# Side-chain swaps in an antibody against a Streptomyces GAF domain-containing protein

The target, a GAF domain-containing protein from Streptomyces: MRLLGRSGDGAAAEDFGFLGLLLAGDRDIAGFVERTIGQVVAYDERRGTDLLRTLDAYFTCGMSPARTKDELHVHVNTVAQRLERVGRLLGEDWQSPARALEIQLALRLHRLSAPPRH

The starting antibody Fv, heavy and light chains: VH: QVQLQQSGPELVRPGVSVKISCKGSGYTFKIAWMHWVKQSHAESLEWIGVIDLNDGGSNYNQKFKDKATMTVDISSSTAYLELARLTSEDSAIYYCARTGGFKMYFPYWGQGTLVTVSS VL: DIVMTQTPKFLLVSAGDKVTITCKASQSVDDMLTWYQQKPGQSPKLLIYYASNRYTGVPDRFTGSGYGTDFTFTISTVQAEDLAVYFCQQRNSDVFTFGGGTKVEIK

The site was mostly helical. Nonpolar target side chains, including P65, A80, L83 and W94, lay beside a polar stretch of H75, N77, T78 and Q81 and the charged E84, R85, R88 and E92. Numbering is sequential along each chain, rather than by an antibody scheme.

Nothing here was made or assayed: all structures and binding effects are predictions. Each variant was built on and compared with the template, the best design up to that point.

## 1. Light-chain N92->Q

Light-chain N92, in CDR-L3, only grazed target Q81. Lengthening it was predicted to be neutral, and the template stayed. The glutamine hydrogen-bonded to Q81 through its backbone, a contact that does not call for any particular side chain.

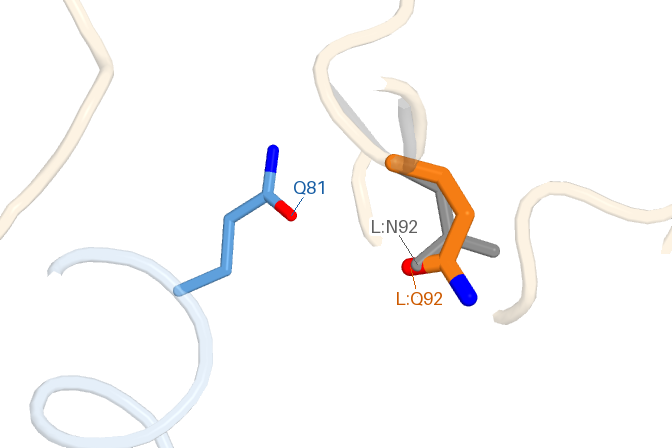
Light-chain N92->Q beside target Q81, with the old side chain gray, the new one orange and target residues blue. Each close-up shows one of several predicted models, with close polar atoms joined by dashes; a bond that most other predictions lack is treated as absent in the text.

## 2. Heavy-chain T99->Q / heavy-chain K103->S / light-chain D94->E

In CDR-H3, T99 had no stable target contact, while K103 formed a salt bridge with target E92. Light-chain D94 lay against target H75 and hydrogen-bonded to T78 and, through backbone, N77. The variant ranked worse and was dropped. It had no reliable pose; losing the lysine's charge may have mattered, but no swap was isolated.

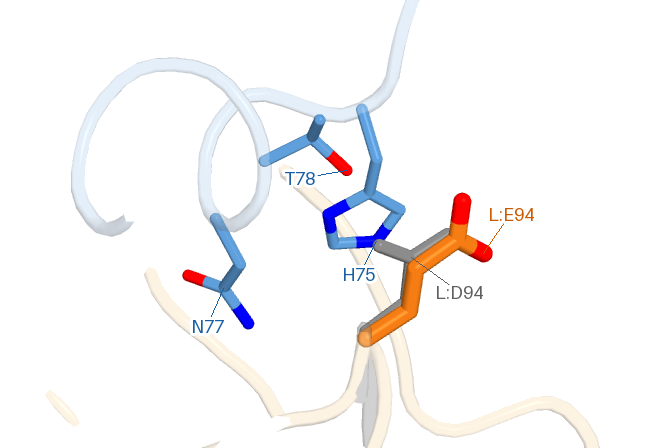
Light-chain D94->E with target H75, N77 and T78.

## 3. Heavy-chain F102->R

This CDR-H3 phenylalanine nestled among target Y58, P65, A80, L83, E84 and W94. Arginine was predicted to bind more weakly and was rejected. The model could not place the complex with confidence. A largely nonpolar pocket probably suits an aromatic ring better than a charge that must shed water, even with E84 nearby.

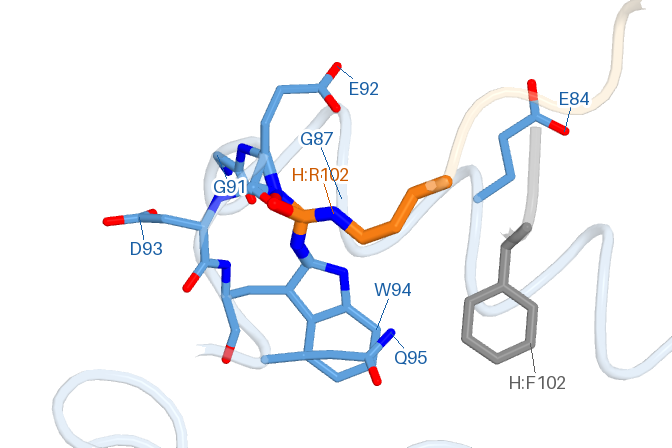
Heavy-chain F102->R among target residues including E84, E92, W94 and Q95.

## 4. Heavy-chain D55->E

D55, in CDR-H2, just brushed target A66. The glutamate variant ranked better and became the template. E55 hydrogen-bonded to target S64, plausibly thanks to its extra methylene. Elsewhere, light-chain Y67 gained a hydrogen bond to target R47 and heavy-chain W47 left target N77, so the gain may not have been purely local.

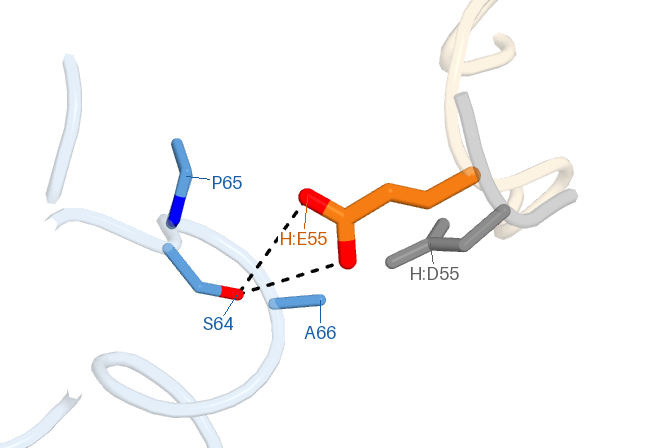
Heavy-chain D55->E near target S64, P65 and A66.

## 5. Heavy-chain E55->W

Tryptophan replaced the glutamate that bonded to target S64. The swap was predicted to be deleterious, so E55 remained. No dependable pose emerged, but a bulky ring cannot accept a hydrogen bond as a carboxylate does and may have crowded this spot.

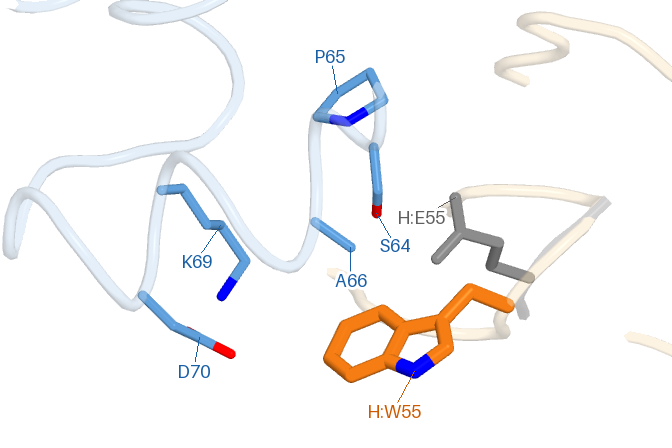
Heavy-chain E55->W with target S64, P65, A66, K69 and D70.

## 6. Heavy-chain E55->D / F102->M / Y105->K

E55 bonded to target S64, F102 filled the nonpolar pocket, and Y105, in CDR-H3, skimmed target E84. By the model, this variant was less likely to bind, and it was set aside. Its pose was uncertain. Exchanging the pocket's flat ring for flexible methionine was a plausible cause, though either companion swap could have contributed.

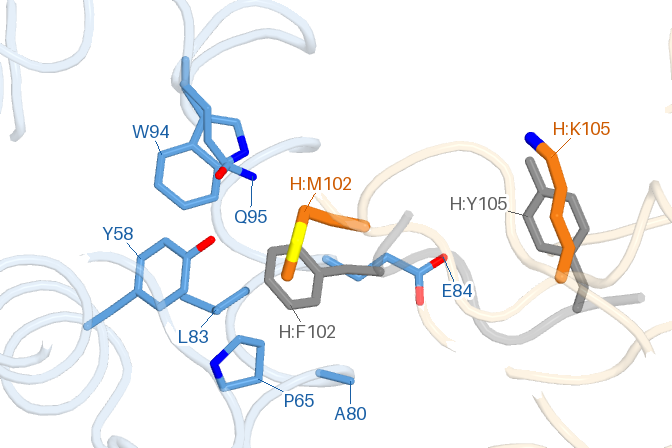
Heavy-chain F102->M / Y105->K with target residues including Y58, P65, L83, E84 and W94.

## 7. Heavy-chain M104->Q

M104, in CDR-H3, rested on target A80. Glutamine was predicted to bind more tightly and was carried forward. It kept that packing and added a hydrogen bond to target N77. An amide of about methionine's size seemed to suit this border between nonpolar and polar surface.

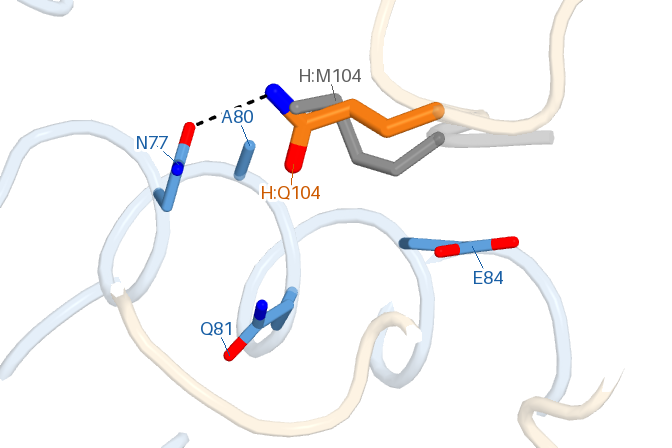
Heavy-chain M104->Q with target N77, A80, Q81 and E84.

## 8. Light-chain D30->G

In the template, this CDR-L1 aspartate formed a salt bridge with target R47. Removing its side chain ranked worse, and D30 was retained. Glycine made no lasting target contact. The lost charge pair was the likely cost, perhaps along with a floppier loop.

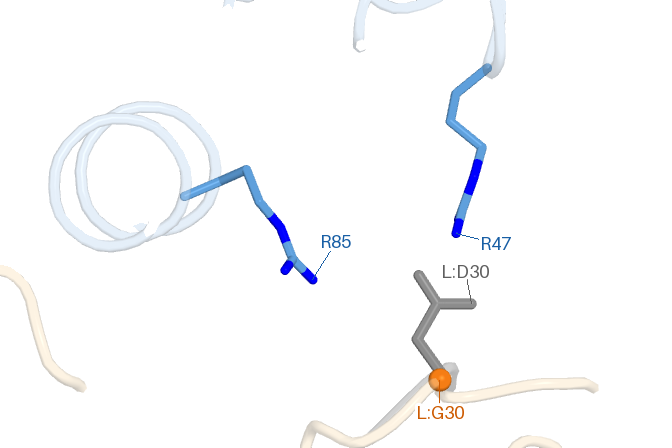
Light-chain D30->G near target R47 and R85.

## 9. Light-chain R91->S

R91, in CDR-L3, made a salt bridge with target E84 and a backbone hydrogen bond to target Q81. Serine was predicted to be beneficial and entered the template.

The backbone bond survived, while the salt bridge went. Heavy-chain Q104 now packed against target Q81 and bonded to it instead of N77, and heavy-chain K103 stopped packing on target E84. The smaller residue may have made room for Q104, outweighing the lost charge pair.

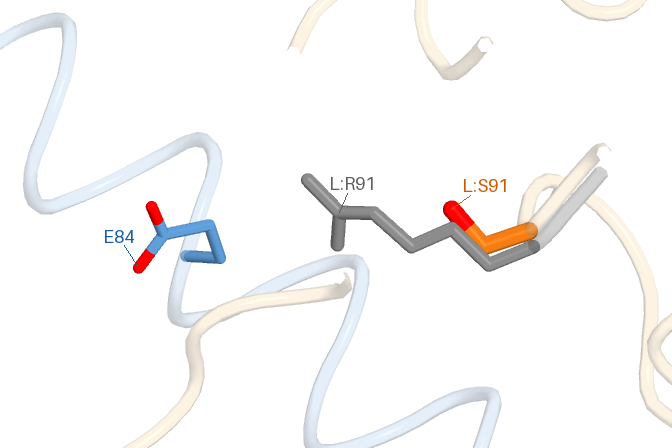
Light-chain R91->S beside target E84.

## 10. Heavy-chain E55->D

This swap shortened the side chain bonded to target S64, restoring the starting residue. Predicted binding was essentially unchanged, and the template kept E55. Aspartate lost the bond and only grazed target A66. The S64 bond therefore seemed dispensable in this background, and the contacts did not explain the contrast with variant 4.

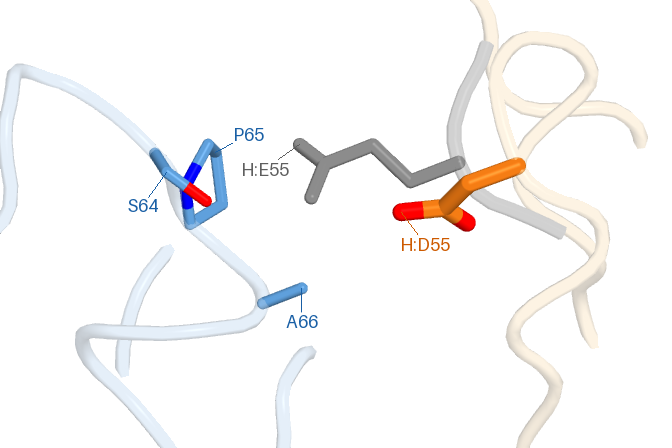
Heavy-chain E55->D with target S64, P65 and A66.

## 11. Heavy-chain W33->F

W33, in CDR-H1, lay against target P65 and A80. With phenylalanine, the design was predicted to bind better and became the template. F33 touched target P65 and V76. Heavy-chain E55 also settled against target A66, and heavy-chain N59 bonded to the backbone of target V76. The smaller ring may have let CDR-H2 approach more closely.

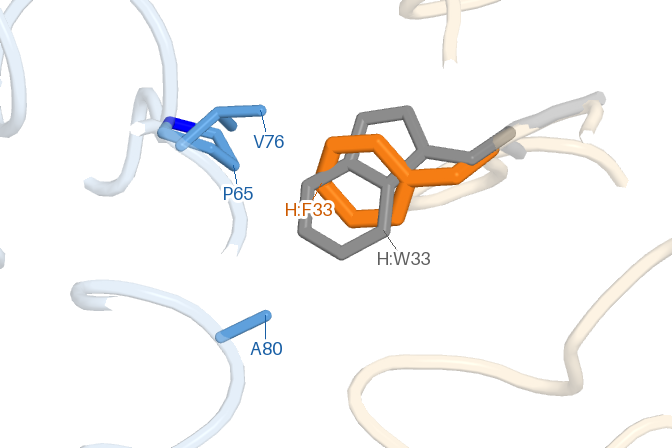
Heavy-chain W33->F with target P65, V76 and A80.

## 12. Heavy-chain N59->R / light-chain D31->N / light-chain D94->F

N59, in CDR-H2, contacted target H75 and V76. D31, in CDR-L1, formed salt bridges with target R85 and R88, and D94 engaged target H75, N77 and T78. This variant ranked far worse and was discarded. No trustworthy pose was found. Removing charge complementarity while pushing bulk into the polar stretch could explain the fall, but the swaps' separate effects were unknown.

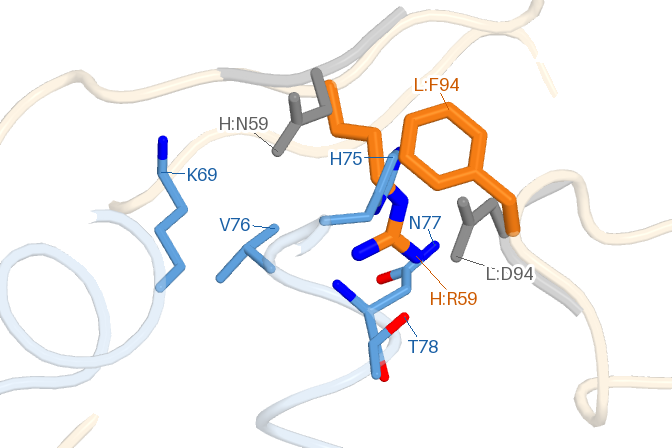
Heavy-chain N59->R / light-chain D94->F, laid onto the template's pose, with target K69, H75, V76, N77 and T78.

## 13. Light-chain S93->D

S93, in CDR-L3, made a backbone hydrogen bond to target Q81. Aspartate ranked about level with it and was not adopted. The same bond persisted, and the added charge found no partner, which probably explained the indifference.

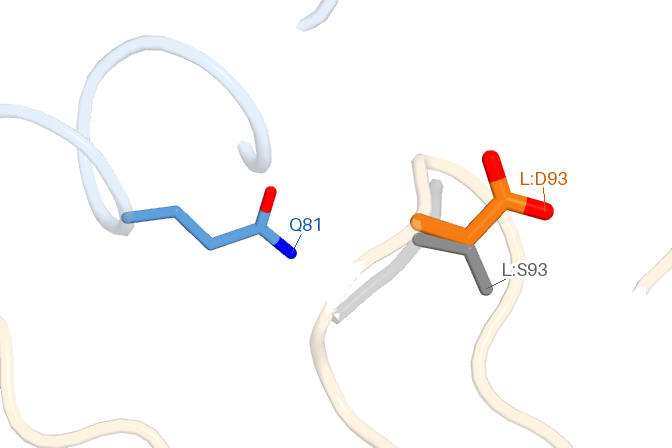
Light-chain S93->D beside target Q81.

## 14. Heavy-chain Q104->M / light-chain S91->T / light-chain D94->E

Q104 bonded to target Q81 and packed against Q81 and E84. S91 had its backbone bond to Q81, and D94 held target H75, N77 and T78. Together the swaps were predicted to be neutral, leaving the template unchanged.

M104 packed on target A80 and Q81 without a hydrogen bond, T91 kept the backbone bond, and E94 lost only the T78 bond. Either these changes mattered little or they offset each other. Tolerance of E94 here hinted that variant 2 had suffered from its heavy-chain swaps.

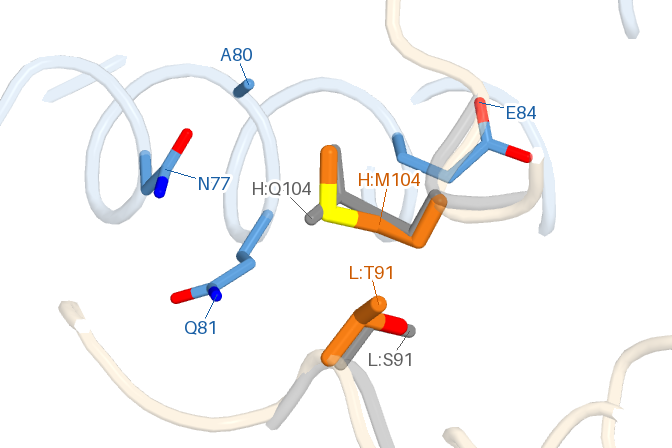
Heavy-chain Q104->M / light-chain S91->T with target N77, A80, Q81 and E84.

## 15. Heavy-chain G57->A / S58->T / G100->E

G57 and S58, in CDR-H2, and G100, in CDR-H3, all lacked stable target contacts. The model judged this variant more likely to bind, and it became the template.

A57 packed against target A66 and V76, T58 brushed V76, and E100 stayed clear of the target. In the heavy chain, F33 shifted from target V76 to A80, V50 met target N77, and N59 traded its V76 contacts for a hydrogen bond to target H75. Alanine's methyl may have filled a small gap, but the credit belonged to the group.

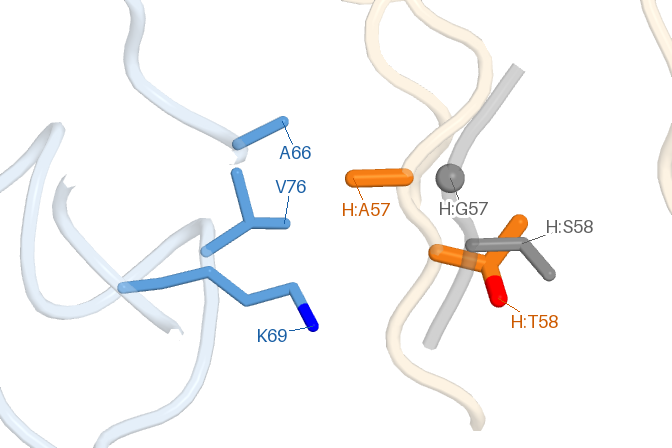
Heavy-chain G57->A / S58->T with target A66, K69 and V76.

## The final design and what the target wants

Variant 15 was the best overall, ranking far better than the start, with a confidently modelled interface. It carried heavy-chain W33->F / D55->E / G57->A / S58->T / G100->E / M104->Q and light-chain R91->S.

Its sequence: VH: QVQLQQSGPELVRPGVSVKISCKGSGYTFKIAFMHWVKQSHAESLEWIGVIDLNEGATNYNQKFKDKATMTVDISSSTAYLELARLTSEDSAIYYCARTEGFKQYFPYWGQGTLVTVSS VL: DIVMTQTPKFLLVSAGDKVTITCKASQSVDDMLTWYQQKPGQSPKLLIYYASNRYTGVPDRFTGSGYGTDFTFTISTVQAEDLAVYFCQQSNSDVFTFGGGTKVEIK

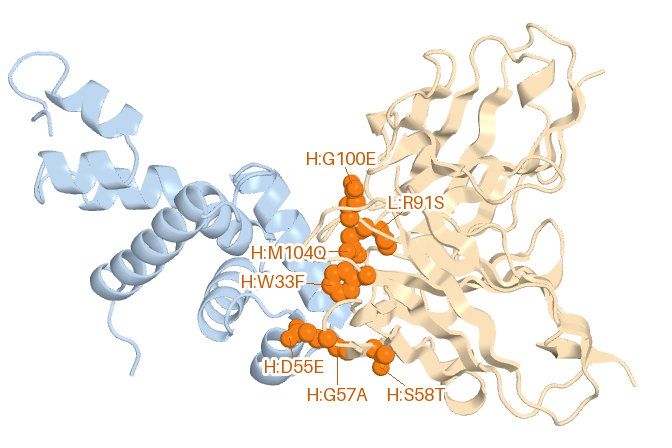
The whole final complex, with the target pale blue, the binder pale orange and side chains that differ from the start as orange spheres.

The predictions favored an aromatic ring at heavy-chain 102, in the pocket around target Y58, L83 and W94, and phenylalanine over tryptophan at heavy-chain 33, against target P65. Around this core, they favored keeping the charge pairs: light-chain D30 with target R47, light-chain D31 with target R85 and R88, and heavy-chain K103 with target E92. Only D30 among these was changed alone. Light-chain Y50, never varied, contacted target E84 and R88.

Along target H75 to Q81, the model preferred modest polar side chains: asparagine at heavy-chain 59, an acid at light-chain 94, serine at light-chain 91 and, less firmly, glutamine at heavy-chain 104. Light-chain 92 and 93 tolerated the polar swaps tried. Heavy-chain 55 accepted either acid in the later comparison, and alanine at heavy-chain 57 was part of a favorable combination.

The predictions argued against arginine at heavy-chain 102 or light-chain 91, tryptophan at heavy-chain 55, stripping the acid from light-chain 30, and combining bulk at the polar stretch with lost acidic partners for the target's arginines.